# Tuning a minibinder against adenosylmethionine decarboxylase

The target is adenosylmethionine decarboxylase from Pseudomonadota.

Target sequence: MTDSTVPIVPPGQHLLIDFWDARHLTDQARIECALRDAAEACGATILKLILHGFGEGAGITGVAILAESHISIHTWPELNYAALDVFMCGACDPQKALPSLRAHFEPKKEAVTAHYRGQISVQTNTASL

Starting binder sequence: GILTVEIEGPNGVVSYRFSNDLPVRSERERLELALAQMRRFFADDPNYERLRAVIEARLRALA

This is the structural model for those sequences.
Amino acid sequence: MTDSTVPIVPPGQHLLIDFWDARHLTDQARIECALRDAAEACGATILKLILHGFGEGAGITGVAILAESHISIHTWPELNYAALDVFMCGACDPQKALPSLRAHFEPKKEAVTAHYRGQISVQTNTASL
Amino acid sequence: GILTVEIEGPNGVVSYRFSNDLPVRSERERLELALAQMRRFFADDPNYERLRAVIEARLRALA
Repeated sequence: MTDSTVPIVPPGQHLLIDFWDARHLTDQARIECALRDAAEACGATILKLILHGFGEGAGITGVAILAESHISIHTWPELNYAALDVFMCGACDPQKALPSLRAHFEPKKEAVTAHYRGQISVQTNTASL
Repeated sequence: GILTVEIEGPNGVVSYRFSNDLPVRSERERLELALAQMRRFFADDPNYERLRAVIEARLRALA
């Protein structure tokens, strides 16, 4: 035994999602369903869900506040673009939201950025003995 | 630096990006962290095997 290593689980699992050539970006009811379905796919509990439309044919911003953190969206229908993030605690699987979000928005091009949040690099090396 | 892998699939282009809070010390370390993130988040992704093949090929190229 050369050291006493405590496993470090990052506290946050963060997916940043970019959808280009996406559809349904002004439909507030459909966007609400998308956020609810995404949370359900991840086994998350919604505490509050807020959407705000910026006017007829304009974009929508929204957030689902979860016991496990949050899911957010902002749409730019003039660009056919949506930006989402799924941020959850380390025990959760935010990537499980992707199939339902893809089905809801039908993007032709997307980017998914996977980022660990709050990583702590702890290397407990045994001091030279 | 963010490692980016772009895959053209049946429903369009998907870009996978891998980053973290820790500084990486080498390209090998960056690729190894990306491989771990890929397994953690994308094991059930339809592009998993293609994504894995790209990252592993880049690792072999460093040898």

All structures here, and the effect of every mutation, are computed predictions rather than measurements.

## 1. Positions 22 and 42

The binder's L22 rests on target Q119 and S121, and its F42 on target V112 and A114. How do two loop mutations, L to D at position 22 and F to N at position 42, look for binding?

Poor; predicted binding deteriorates, and the starting design remains the current lead. The variant has no reliable placement on the target. Both mutations trade nonpolar packing for a polar group, so either could be responsible.

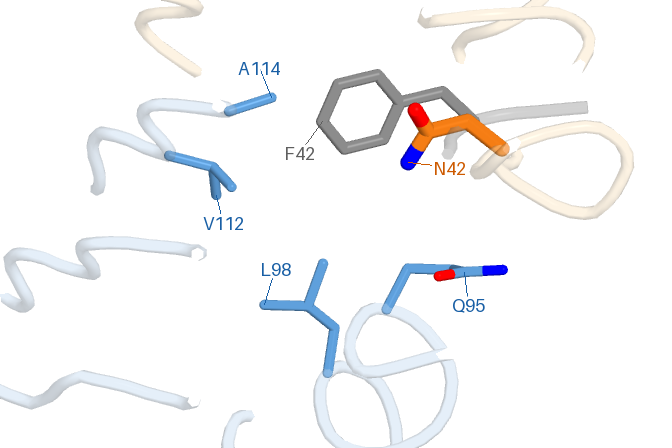
F to N at position 42 is overlaid on the earlier pose, with the old side chain gray, the new one orange and target Q95, L98, V112 and A114 blue. The close-ups each come from a single predicted structure, whose polar contacts are dashed; the text counts only contacts that most of the models share.

## 2. Position 18

F18, on the binder's second strand, only grazes target A114. Does binding get worse or better with F to D at position 18?

Much worse, the prediction says, and no convincing complex forms. So slight a contact does not explain the loss. The ring may support the binder's own core, where a charge would be costly.

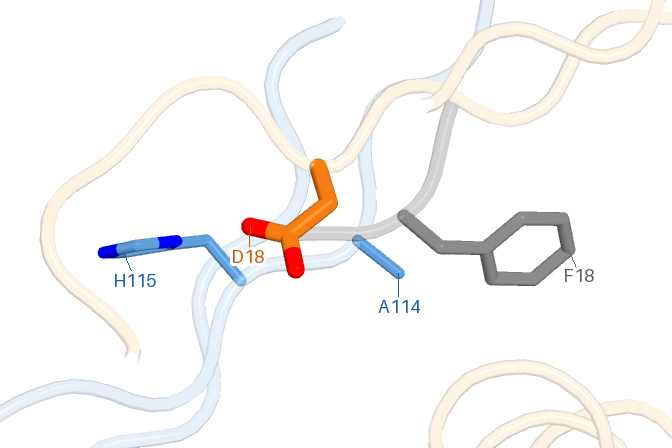
F to D at position 18 is overlaid on the earlier pose beside target A114 and H115.

## 3. Positions 18, 40 and 42

R40, in the binder's first helix, hydrogen-bonds to the backbone of target C92 and forms a salt bridge with target D93. Binder F18 brushes target A114, and binder F42 covers target V112 and A114. Do F to D at position 18, R to Y at position 40 and F to E at position 42 leave binding better or worse than in the current lead?

Far worse, as modelled, with no dependable binding arrangement. The mutation at position 18 is very damaging alone, so the effects of the other two cannot be read.

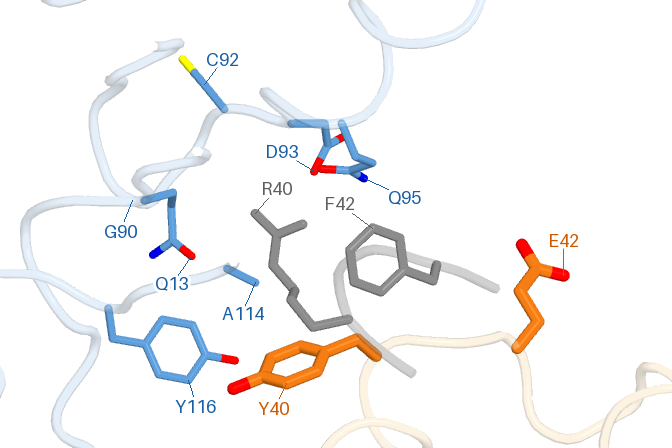
R to Y at position 40 and F to E at position 42 are overlaid on the earlier pose near target C92, D93 and A114.

## 4. Positions 15 and 54

Binder S15, on the second strand, pairs its backbone with target E110 and V112 and lies against A111. Binder V54, in the second helix, has no lasting target contact. What is the outlook for S to L at position 15 with V to A at position 54?

Very poor; computed binding falls sharply, and the binder's placement becomes uncertain. Leucine may crowd the paired strands, or alanine may leave a hollow within the binder.

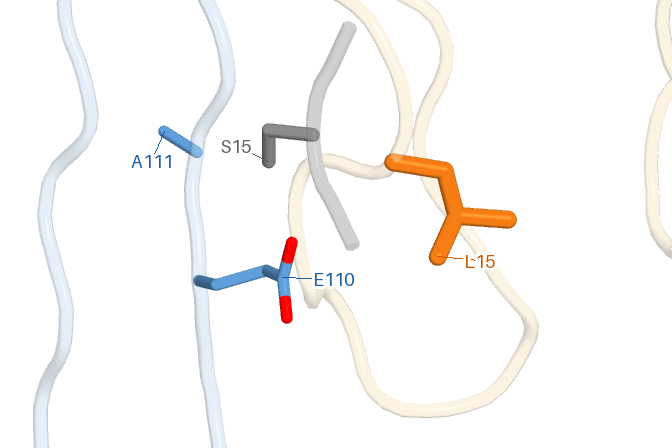
S to L at position 15 is overlaid on the earlier pose next to target E110 and A111.

## 5. Positions 13 and 41

Binder V13 makes backbone hydrogen bonds with target K108 and E110. Binder F41, in the first helix, nestles among target Q13, L15, P94, Q95, A114 and Y116. Is binding worse or better with V to L at position 13 and F to Q at position 41?

Worse is the prediction, with no trustworthy complex. Glutamine is probably a poor substitute for a well-surrounded aromatic ring, though the mutation at position 13 may contribute.

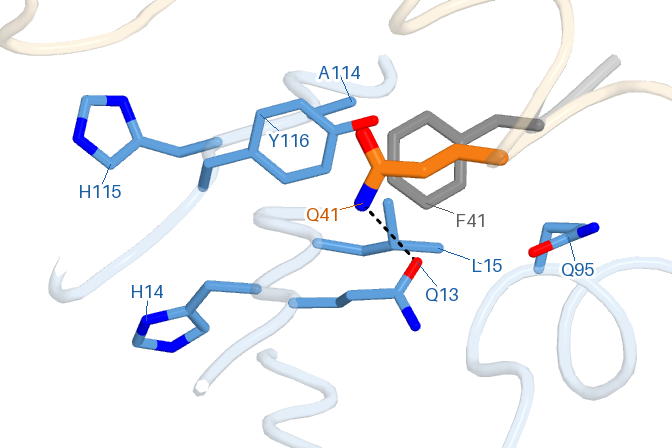
F to Q at position 41 is shown among target Q13, L15, Q95, A114 and Y116.

## 6. Position 42

The ring of binder F42 lies against target V112 and A114. Does Y in its place, the mutation F to Y at position 42, leave binding better or worse?

Much worse, by prediction, and the binder finds no clear seat. Tyrosine adds only a hydroxyl, which suggests that this site tolerates little extra length or polarity. The losses in the asparagine and glutamate variants fit a dislike of polar groups.

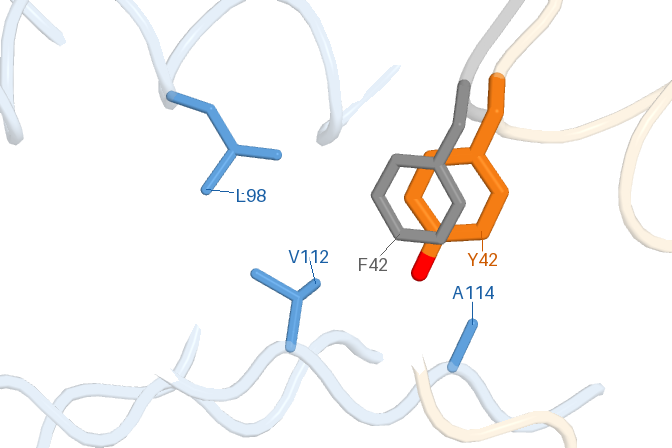
F to Y at position 42 appears with target L98, V112 and A114.

## 7. Positions 12 and 37

Binder G12, on the second strand, just reaches target K108. Binder Q37, in the first helix, hydrogen-bonds to the backbone of target A114 and leans on Y116. How do G to Y at position 12 and Q to W at position 37 look?

Very poor; modelled binding drops steeply, leaving no reliable contacts to inspect. Tryptophan may be too bulky here, or the start of the strand may need glycine's flexibility.

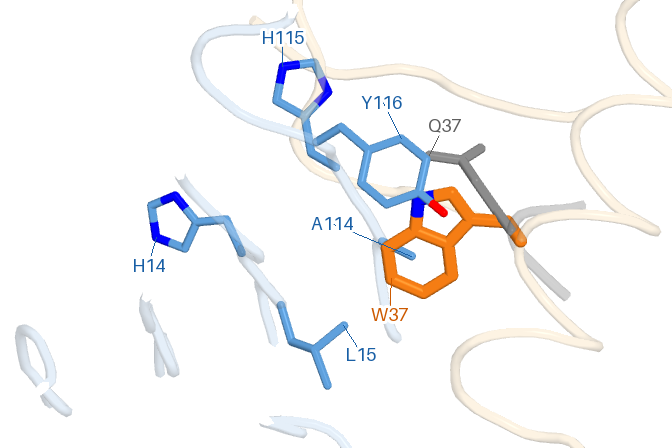
Q to W at position 37 is overlaid on the earlier pose near target L15, A114 and Y116.

## 8. Position 40

Binder R40 reaches the backbone of target C92 and the acidic side chain of D93. Can you tell me whether binding gets worse or better with R to L at position 40?

It is expected to get far worse, and the complex is poorly defined. Leucine is shorter and its side chain cannot donate hydrogen bonds, so it probably leaves this polar patch without a partner.

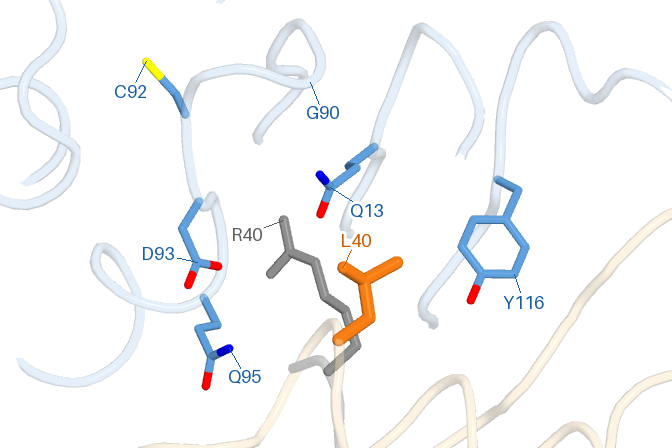
R to L at position 40 is shown with target Q13, C92, D93 and Y116.

## 9. Positions 17 and 20

On the second strand, binder R17 forms a salt bridge with target D18, lies over T113 and pairs its backbone with V112 and A114. Binder N20 touches target Q119 and bonds through its backbone to H115. Do R to N at position 17 and N to Y at position 20 leave binding better or worse?

Worse, as computed, with no settled placement. Losing arginine's reach and charge is a plausible cause, but the tyrosine's share is unknown.

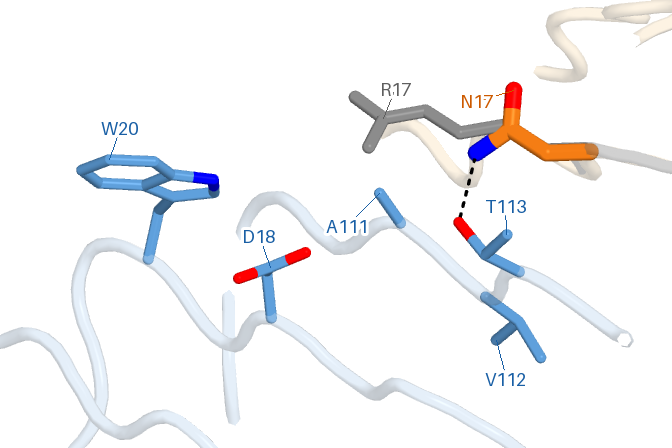
R to N at position 17 appears beside target D18, V112 and T113.

## 10. Position 17

Binder R17 offers its charged tip to target D18 while lying across T113. How does R to M at position 17 look for binding?

Poor; predicted binding weakens, and no credible complex emerges. Methionine is also long and flexible, so arginine's charged, hydrogen-bonding end seems to matter beyond simple packing.

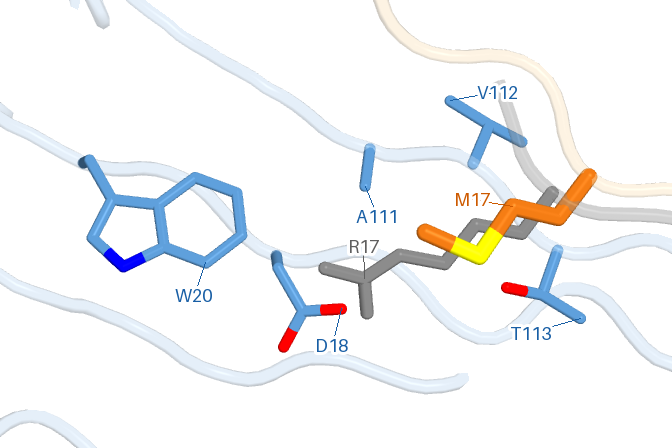
R to M at position 17 is shown near target D18, W20 and T113.

## 11. Position 41

Binder F41 fills a site lined by target residues including L15, P94, A114 and Y116. Does binding get worse or better with F to I at position 41?

Worse, according to the prediction, and the binder's position is unresolved. Being nonpolar is apparently not enough: short, branched isoleucine probably cannot cover the surface that a flat ring does.

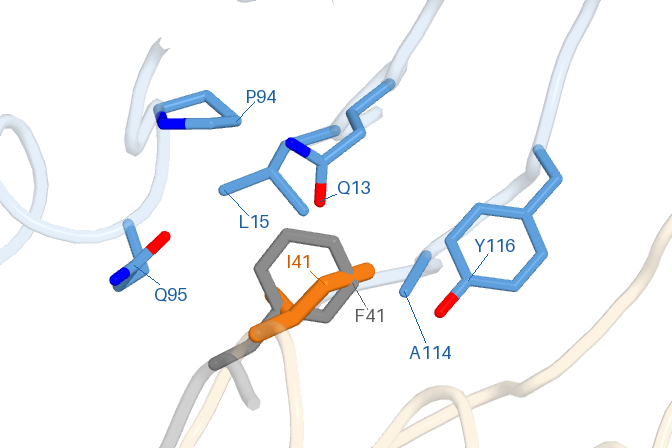
F to I at position 41 appears among target L15, P94, A114 and Y116.

## 12. Positions 33 and 37

In the first helix, binder L33 has no persistent target contact, while binder Q37 bonds to the backbone of target A114 and touches Y116. Do L to R at position 33 and Q to M at position 37 leave binding better or worse?

Better, as modelled, and this variant becomes the current lead. Binder M37 lies against target A114 and Y116, while binder R33 makes no regular contact. Binder S19 gains packing with target H115, and binder F42 with target L15. Binder R40 gives up its salt bridge to target D93 and hydrogen-bonds to Q13, so that particular bridge appears dispensable. Flexible, nonpolar methionine plausibly suits this patch, but neither mutation is tested alone.

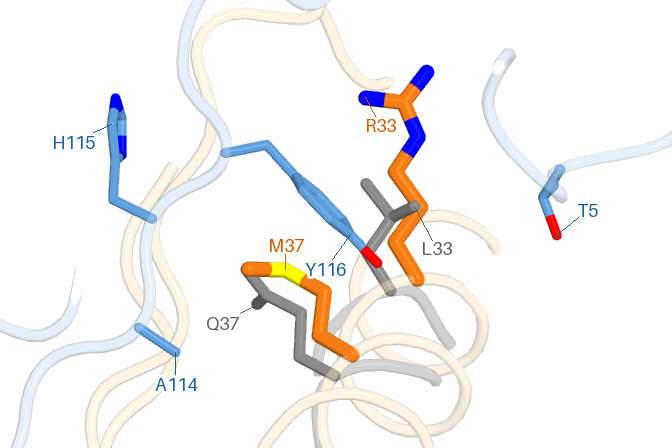
Q to M at position 37 and L to R at position 33 are shown with target T5, A114, H115 and Y116.

## 13. Positions 14, 17 and 32

In the current lead, binder V14 touches target E110, and binder R17 lies over target T113 while pairing with V112 and A114. Binder E32, in the first helix, makes no stable target contact. How do V to L at position 14, R to N at position 17 and E to V at position 32 look?

Very poor; computed binding deteriorates greatly. Yet binder L14 and N17 keep those contacts, N17 adds a hydrogen bond to target T113, and binder V32 stays unengaged. The contacts do not explain the loss, although every variant that replaces R17 fares worse.

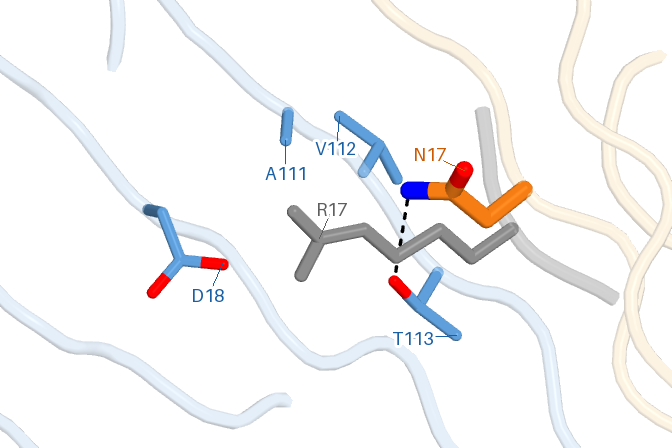
R to N at position 17 is drawn with target D18, A111, V112 and T113.

## 14. Position 20

Binder N20, at the end of the second strand, now only skims target H115 and Q119. Is binding worse or better with N to M at position 20?

Better, the prediction says, and the mutation joins the current lead. Binder M20 has no consistent target contact, but binder R17 gains packing against target A111. The benefit may be indirect, perhaps because methionine favors an extended strand more than asparagine does.

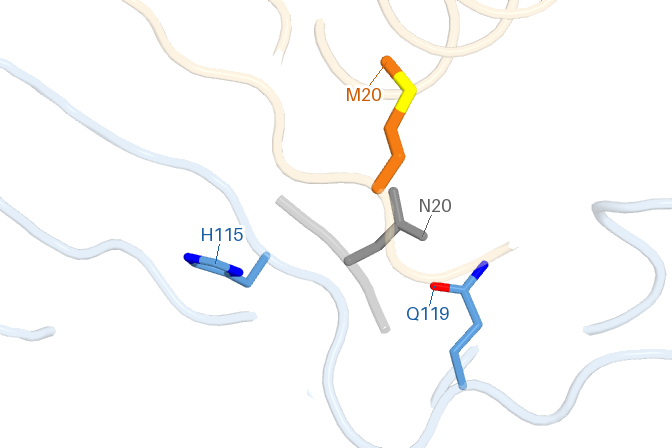
N to M at position 20 appears near target H115 and Q119.

## 15. Positions 14, 43 and 46

Binder V14 rests on target E110. In the loop after the first helix, binder A43 bonds through its backbone to target Q95, and binder P46 grazes target R102. Do V to I at position 14, A to H at position 43 and P to F at position 46 leave binding better or worse?

Better, by prediction, and all three are carried forward. Binder H43 hydrogen-bonds to target D93 and Q95 and also presses against Q95, while binder I14 and F46 touch what their predecessors did. Histidine's new polar contacts are a plausible explanation, but the gain belongs to the trio.

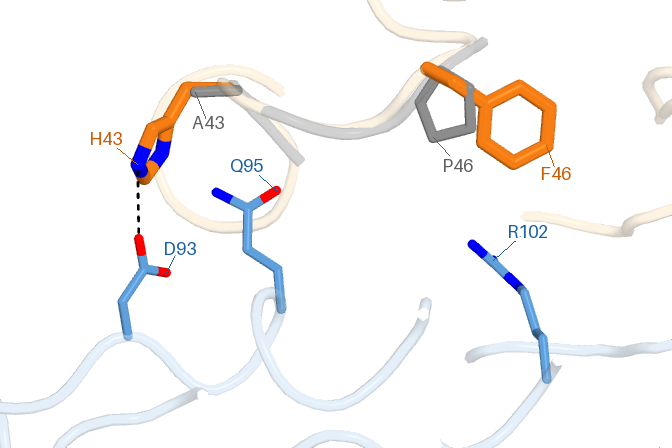
A to H at position 43 and P to F at position 46 are shown with target D93, Q95 and R102.

## 16. Position 16

Binder Y16, midway along the second strand, sits against target V112. How does Y to D at position 16 look for binding?

Very poor; expected binding falls far below that of the current lead, with no reliable arrangement on the target. Aspartate probably removes cover from the nonpolar valine and may also unsettle the strand.

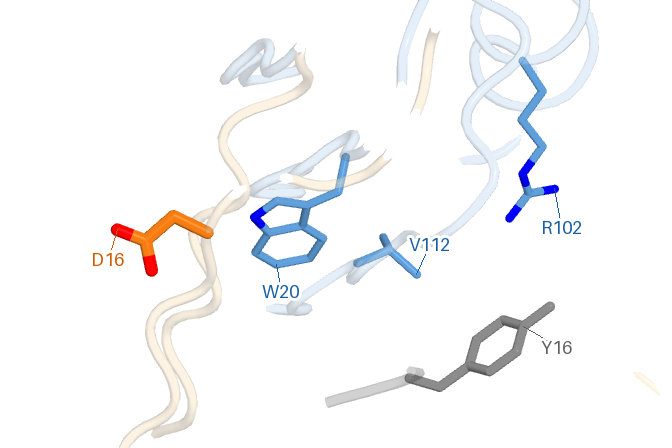
Y to D at position 16 is overlaid on the earlier pose near target W20, R102 and V112.

## 17. Position 41

Binder F41 now contacts target Q13, L15, A114, H115 and Y116. Does binding get worse or better with F to R at position 41?

Far worse, as computed, and no well-defined complex remains. Burying a charge here is probably costly, and arginine, like glutamine and isoleucine, lacks the ring this site seems to prefer.

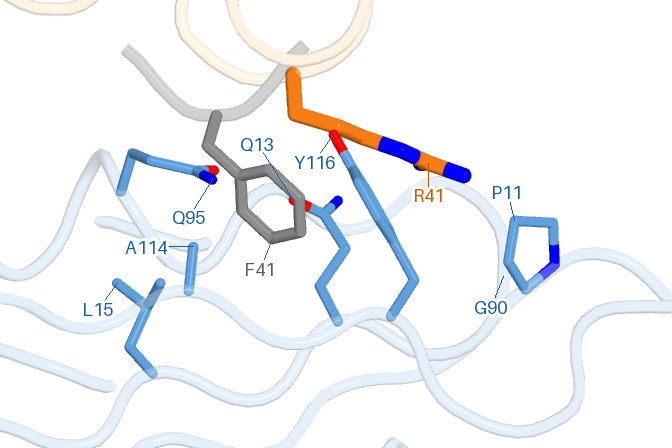
F to R at position 41 appears among target Q13, L15, A114 and Y116.

## The final design and what the target wants

The best design is variant 15, predicted to bind far better than the start, with a confidently modelled interface. It carries V to I at position 14, N to M at position 20, L to R at position 33, Q to M at position 37, A to H at position 43 and P to F at position 46.

Final binder sequence: GILTVEIEGPNGVISYRFSMDLPVRSERERLERALAMMRRFFHDDFNYERLRAVIEARLRALA

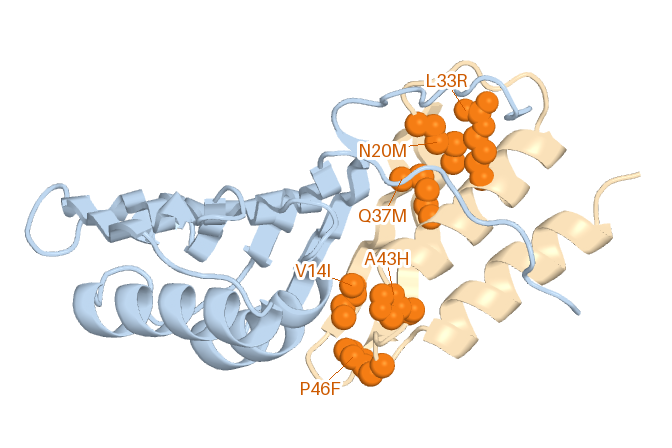
The whole final complex shows the target in pale blue and the binder in pale orange, with side chains that differ from the start as orange spheres.

The predictions favor a binder that pairs a strand with the target's own, using the backbone at binder positions 13, 15, 17 and 19 to meet target K108, E110, V112 and A114. Along that strand they favor arginine at 17, aromatic rings at 16 and 18, methionine over asparagine at 20 and, less certainly, a small residue at 15.

Beside the strand, target L15, V112, A114 and Y116 call for nonpolar cover, supplied by the binder's Y16, M37, F41 and F42. The rim suits polar partners: binder R40 meets target Q13, binder H43 meets target D93 and Q95, and binder D45 forms a salt bridge with target R102.

The predictions argue against aspartate at binder position 16 or 18, against replacing arginine at 17 or 40 with a nonpolar residue, and possibly against a bulky ring at 37. Above all, they favor keeping phenylalanine at 41 and 42, where even isoleucine and tyrosine, respectively, weaken modelled binding.